# Tuning a minibinder against a bacterial XRE family transcriptional regulator

Target sequence: MNTRLSVIVGCNIKRHRKKLCLSQEKLAERAGLHRTYIGGVERGERNITLDSLQVIAIALNIAPTKLIMETNNV

Starting binder: SPREELIKHIKALPPDYARELEKIVKEVEEAGRKAGRVEEVVAQFGLLAMLVPVLKKQGFSPKELFETMRNMLMGLAEKYEKIAAQ

Structure prediction before any mutation:
């Protein structure tokens, strides 16, 4: 479901993934998750779990709090 | 403790929200105990407790905080219930 948090997290995952030049498949591989899960989370279609938040943050080499922060000055 | 920090954030919410979240916390603890994952549950409570102030600073309403915490805690309960059923 598209909550405010799911949109924030999806945008942050996509932005940080692209900074590292990773495909969704490569990010999923690093995180030990399915590519379809990464895709759904990035599009804001899935609520992220605490476990997934942690492993994605590790795969992106950032703190989990970075994934839940709004970064667009609004 | 991680549990105490999480409960502190829960009790800052409107009473109806707080009661529901405390019930789910107990469900996660029972499922974690049955799954043999008590230490993992404590760590997950700590992580959630760390996220709450960040969300509050960004202007998440009490309802948005409740929904976020409920979704994450329900996900933990489901995870550990599934492990315990193995």

All structures and binding effects here are computed predictions, not measurements.

## Q44→E/Q58→R/G59→T/K79→R

Is this variant predicted to outperform the starting binder?

Result: No, it falls far short. Binder Q44 hydrogen-bonds to target D51 and Q54, whereas E44 sets a negative charge beside D51. Binder R58 likewise brings like charge near target R4 and loses a hydrogen bond to target E70. T59 loses a backbone bond to R4, while R79 preserves the salt bridge to D51. Repulsion plausibly contributes, though no mutation is isolated.

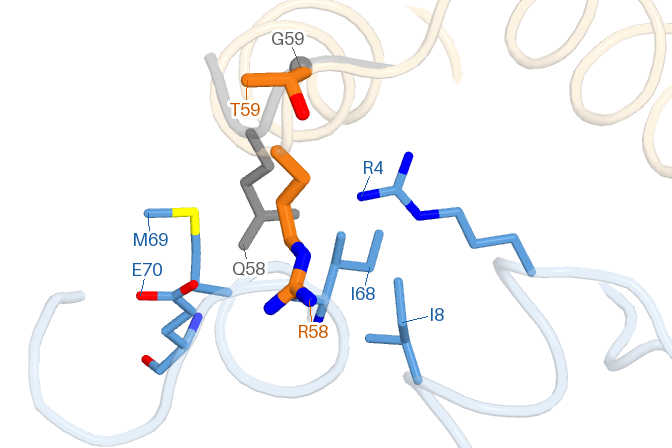
Q58→R/G59→T near target R4, I68 and E70, with old side chains gray, new ones orange and target residues blue. The close-ups each come from a single predicted structure, whose polar contacts are dashed; the text follows the consensus of the predictions, so the two can differ.

## Q44→K/L51→T/L55→A/G75→S

With these mutations, would the modelled complex be more or less stable?

Result: Less stable. Binder K44 gains a salt bridge to target D51, and S75 meets target T49. However, T51 retains only target I68 of its three partners, and A55 loses hold of that residue. Thinner hydrophobic cover may outweigh the gains.

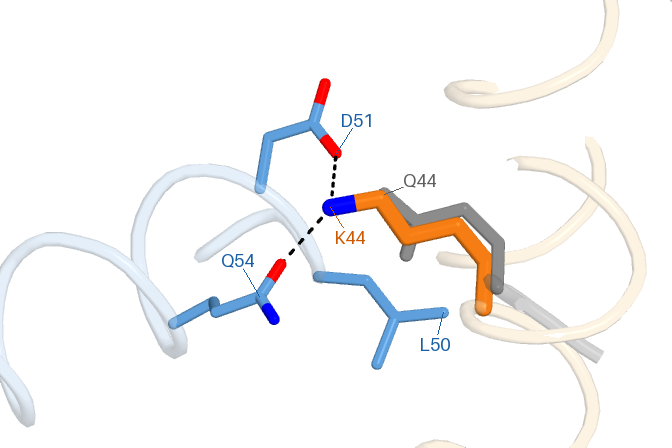
Q44→K beside target L50, D51 and Q54.

## Q58→R/E64→D/N71→Q/M72→E

Which direction does predicted binding move?

Result: Sharply downward, with no reliable placement of the binder. In the parent sequence, Q58 hydrogen-bonds to the target backbone, E64 pairs with target R4, and M72 rests on target L50. Disturbing any of these could matter.

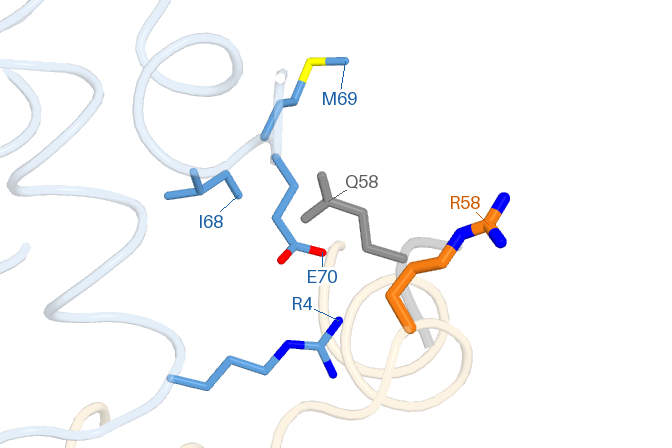
Q58→R overlaid on the earlier pose, with target R4, I68, M69 and E70.

## L47→I/L51→P/T68→V/L76→F

Should we expect a better or a worse binder?

Result: A far worse one, whose docking is uncertain. The three replaced leucines covered target L50, L53, I68 and their neighbors. Proline lacks the backbone hydrogen a helix needs, so P51 may also distort the binder's third helix.

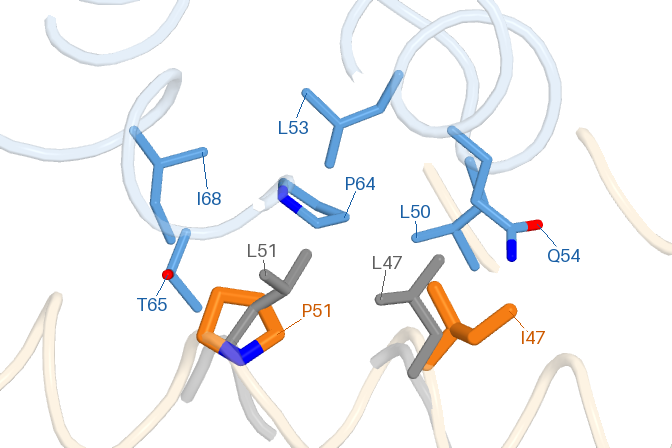
L51→P/L47→I overlaid on the earlier pose, with target L50, L53, P64 and I68.

## L48→R/F60→H/M72→F/K79→D

What is the direction of any change in computed binding?

Result: Steeply downward, and no dependable complex emerges. Binder F60 had nestled against target R4, L5 and I8, which may suit polar histidine less. D79 also puts an acid where lysine had paired with target D51.

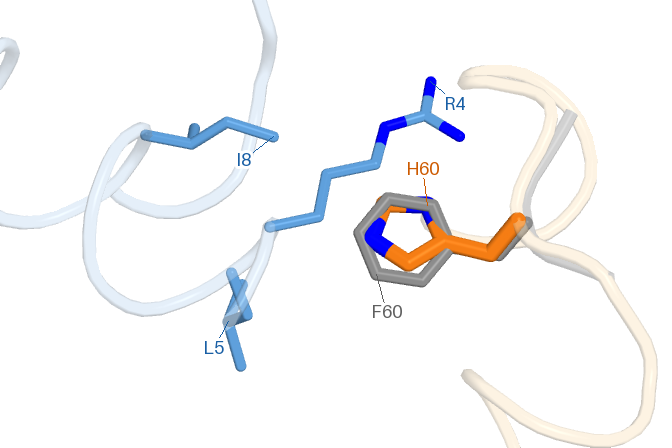
F60→H overlaid on the earlier pose, with target R4, L5 and I8.

## T68→I

Does this variant beat the parent sequence in predicted binding?

Result: Yes, it does. Both side chains, on the binder's fourth helix, touch target L5, but nonpolar isoleucine probably suits that leucine better than threonine with its hydroxyl. Binder M50 also gains contact with target T65. T68→I joins the parent sequence.

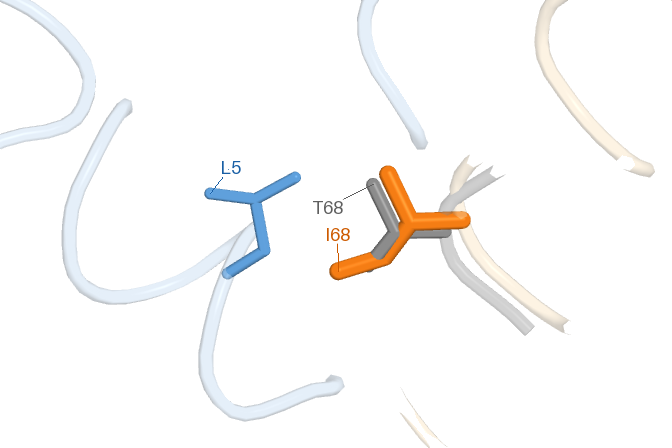
T68→I beside target L5.

## L51→I/L55→I/Q58→Y/I68→F

Would these mutations make the predicted complex more or less stable?

Result: Much less stable. Binder Y58 still lies against target M69 and E70 but makes none of glutamine's hydrogen bonds, a plausible cost. I51 loses target L53 and T65, while I55 and F68 both touch target L5. Added packing elsewhere does not compensate.

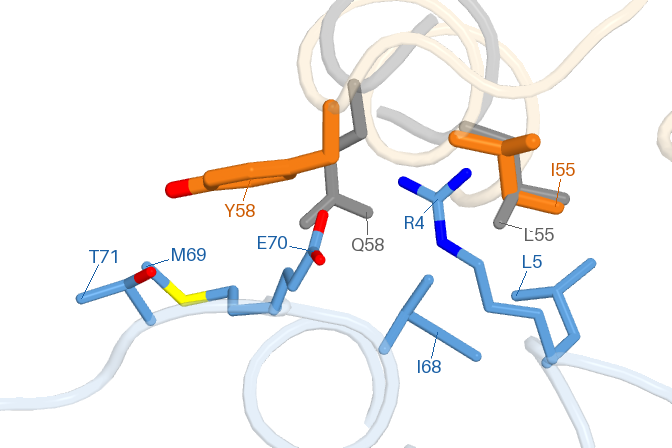
Q58→Y/L55→I among target R4, L5, I68, M69 and E70.

## M72→Q

Which way does modelled binding move?

Result: Nowhere; it stays about flat. Binder Q72 keeps methionine's contact with target L50 and adds hydrogen bonds to the backbone of target I48 and L50. These may only repay the cost of taking an amide out of water. The parent sequence keeps M72.

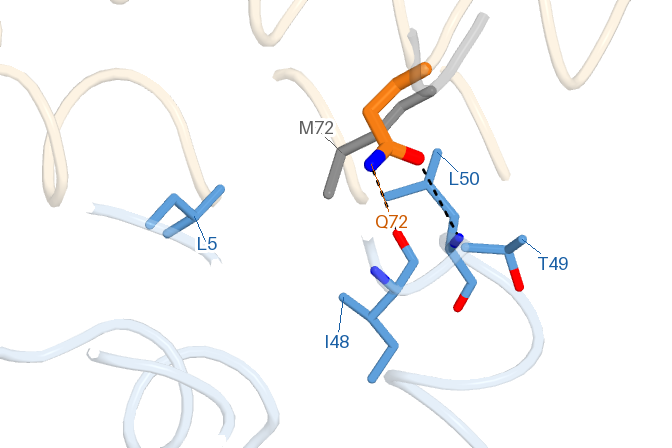
M72→Q near target I48, T49 and L50.

## L47→F/F60→Q/L76→P/K79→E

Is this predicted to be a better or a worse binder?

Result: Far worse, with no trustworthy binding geometry. Possible causes include crowding where binder L47 met target L50, Q54 and P64, removal of the F60 ring, a proline in the fourth helix, and charge reversal opposite target D51.

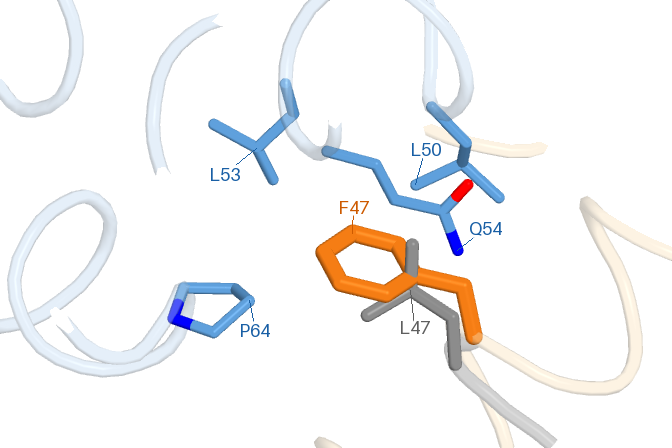
L47→F among target L50, L53, Q54 and P64.

## Q44→R/L47→N/L55→R/I68→Y

In which direction, if any, does predicted binding change?

Result: Far downward, and the binder's position is unresolved. Binder L47, L55 and I68 had met target L50, I68 and L5, respectively. More polar replacements probably suit this greasy surface poorly.

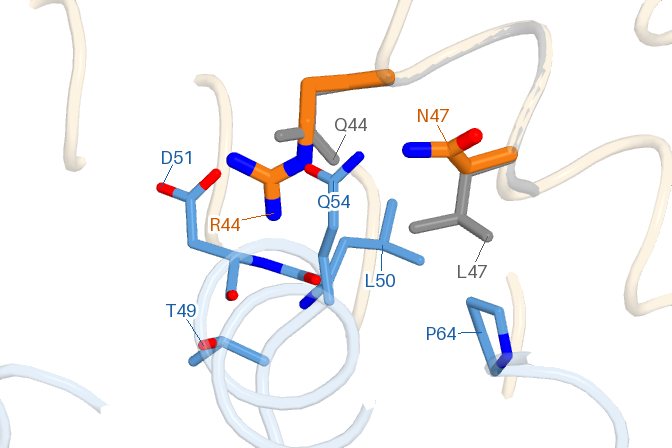
L47→N/Q44→R overlaid on the earlier pose, with target L50, D51, Q54 and P64.

## Q44→Y/V54→R/I68→E/K79→E

Is this variant expected to outperform the parent sequence?

Result: No, it does far worse and finds no convincing pose. Charges replace binder V54, which touched target T65 and I68, and binder I68, which touched target L5. Burying them is likely costly, as is removing the lysine partner of target D51.

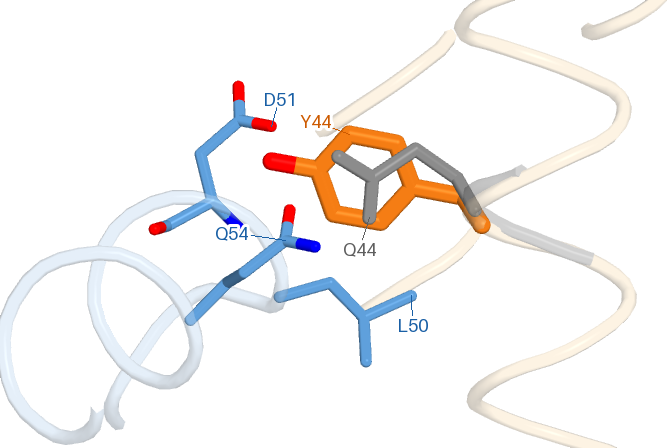
Q44→Y overlaid on the earlier pose, with target L50, D51 and Q54.

## Q44→K/M74→E/G75→S/A77→V

If these went into the binder, would the computed complex be more or less stable?

Result: More stable. Binder Q44 touched target L50 and hydrogen-bonded to D51; K44 instead forms a salt bridge with D51 and a hydrogen bond with target Q54. S75 reaches target T49, which glycine did not, while positions 74 and 77 make no lasting contact before or after.

K44 and S75 are the likeliest contributors, though neither is tested alone. Their earlier appearance with L51→T/L55→A suggests that those companions caused that loss. All four mutations join the parent sequence.

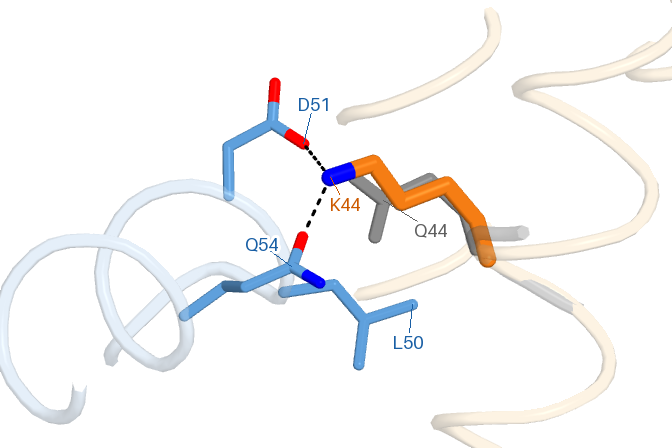
Q44→K with target L50, D51 and Q54.

## P15→E/V54→E/L55→M/K79→E

Where does predicted binding go with these mutations?

Result: Downward. Binder E79 forfeits the salt bridge to target D51, E54 loses target T65, and M55 only grazes target I68. Position 15 makes no steady contact, so the other three are the likelier causes.

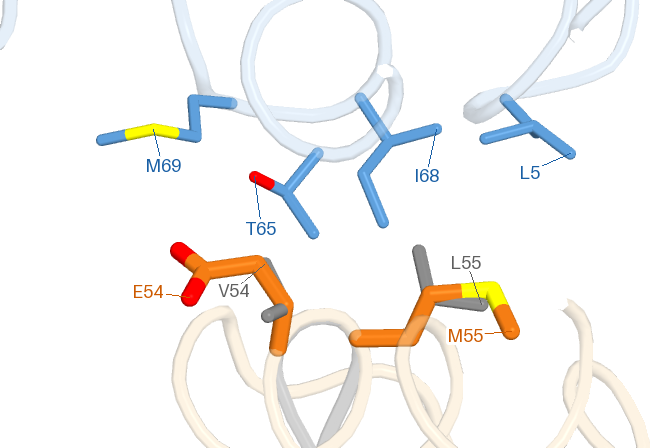
V54→E/L55→M near target L5, T65, I68 and M69.

## L51→V

Does this mutation yield a better or a worse predicted binder?

Result: Neither; it stays comparable. The shorter valine holds on to target I68 but lets go of L53 and T65, suggesting that those two contacts are dispensable here. The parent sequence keeps L51.

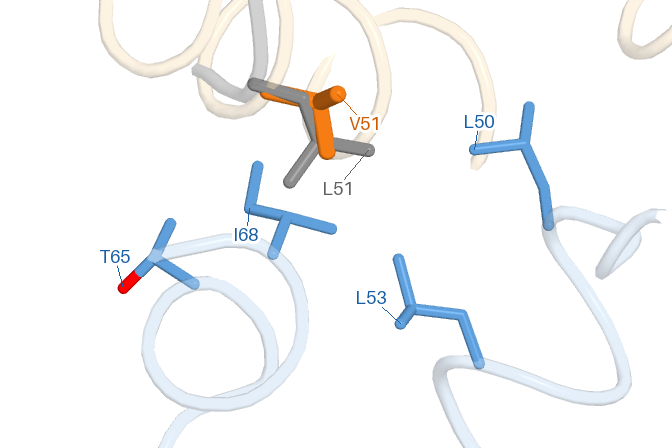
L51→V among target L50, L53, T65 and I68.

## L48→F

What direction, if any, does computed binding take?

Result: Downward. Both leucine and phenylalanine lie against target L50, and neighboring binder residues even gain contacts. The contacts do not explain the decline.

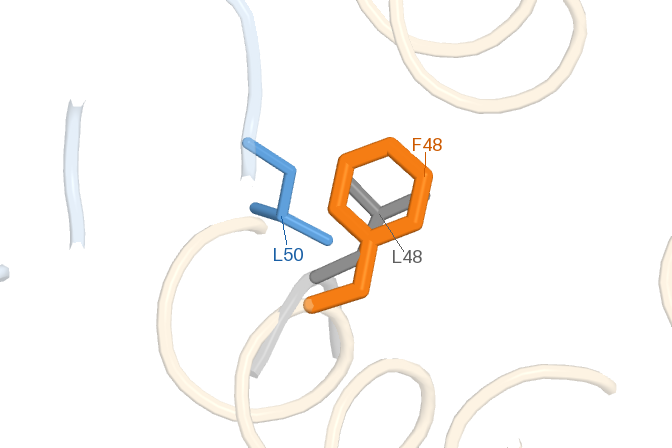
L48→F beside target L50.

## N71→E

Is this variant predicted to surpass the parent sequence?

Result: No, it is on par. Binder N71 only brushes target N47, whereas E71 rests against it and forms a hydrogen bond. Competition from water may leave that bond little net value. N71 stays.

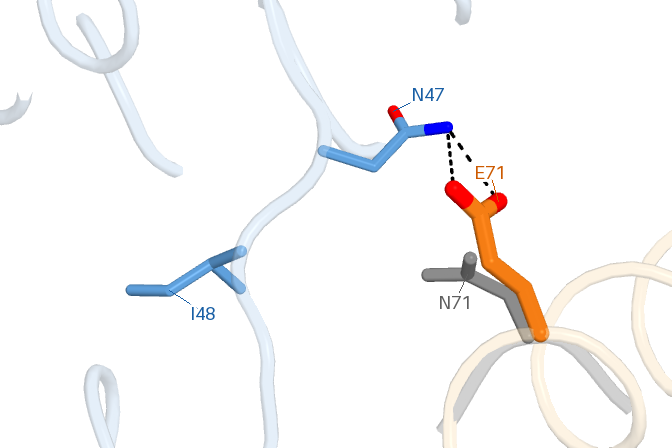
N71→E near target N47 and I48.

## G59→S

Would this mutation leave the modelled complex more or less stable?

Result: About equally stable. Glycine and serine in this binder loop both make only glancing contact with target R4, so little changes. G59 stays.

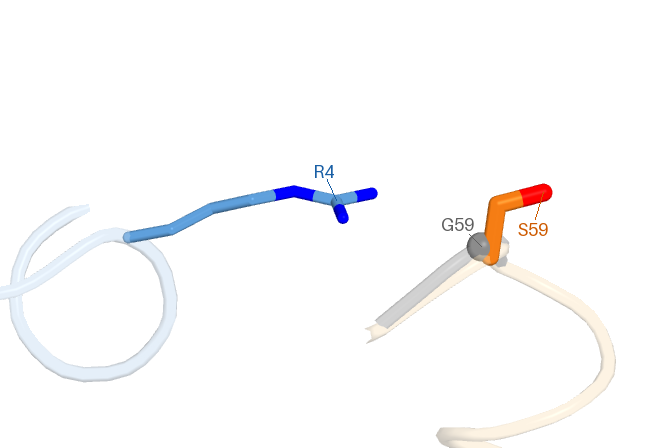
G59→S beside target R4.

## G59→Q/F60→Y/M72→Y/K79→D

Which way is binding expected to move?

Result: Sharply downward. Binder Y60 keeps target R4 but loses L5 and I8, and D79 replaces a salt bridge with like charge beside target D51. Both look costly. Q59 remains marginal, and Y72 adds contact with target T49 without rescuing the variant.

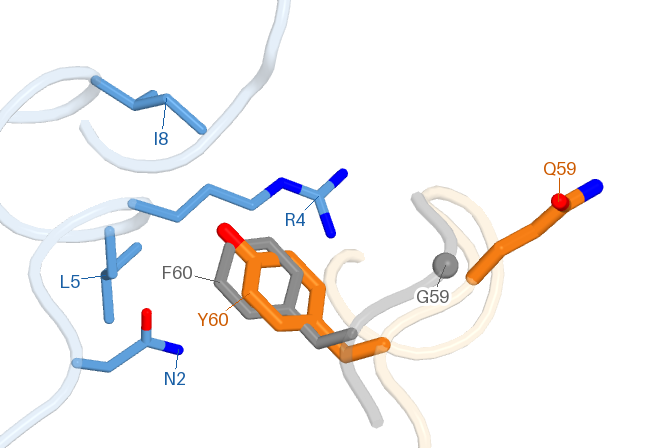
F60→Y/G59→Q near target N2, R4, L5 and I8.

## L48→R

Does the prediction make this a better or a worse binder?

Result: A far worse binder. Arginine still reaches target L50, but binder L47 loses that residue and K44 loses its hydrogen bond to target Q54. Since phenylalanine also does worse here, the site may tolerate little beyond leucine's size, with charge adding a further penalty.

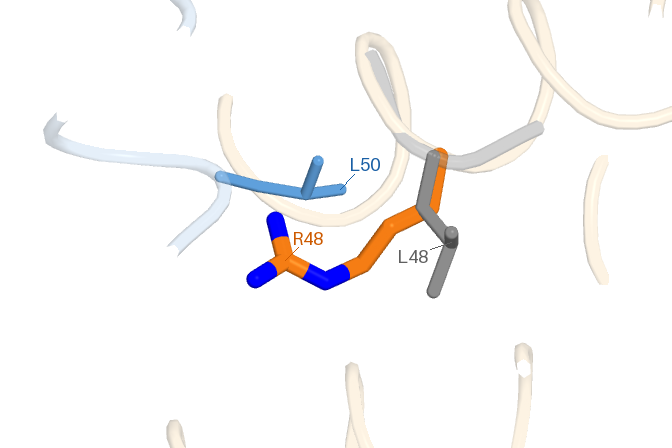
L48→R beside target L50.

## What this target wants from a binder

The best design carries Q44→K/T68→I/M74→E/G75→S/A77→V. Its interface is confidently modelled, and it is predicted to bind far better than the start.

Final sequence: SPREELIKHIKALPPDYARELEKIVKEVEEAGRKAGRVEEVVAKFGLLAMLVPVLKKQGFSPKELFEIMRNMLESLVEKYEKIAAQ

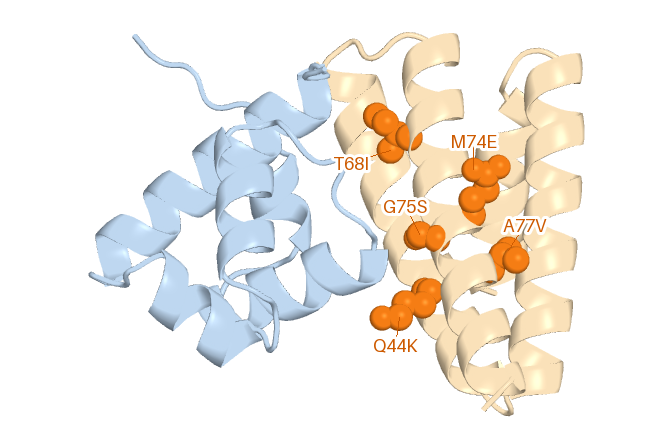
The final complex, with the target pale blue, the binder pale orange and side chains that differ from the start as orange spheres.

The predictions favor a hydrophobic face built from the binder's third and fourth helices and the loop between them. Binder L47, L48 and M72 cover target L50, while binder L51, V54 and L55 gather around target I68. Binder F60 and I68 meet target L5, and that isoleucine is the only gain traced to a single mutation. Position 48 prefers leucine among the residues tried, whereas 51 tolerates valine and 72 glutamine.

Around this face, the predictions favor positive side chains at binder 44 and 79 opposite target D51, glutamine at 58 to hydrogen-bond with the target backbone, and perhaps serine at 75 against target T49. These preferences are inferred from combined mutations.

They disfavor acids at binder 44 or 79, bulkier residues at 48, charges on the hydrophobic face and prolines within the helices. Extra hydrogen bonds from binder 71 or 72 bring no clear predicted gain.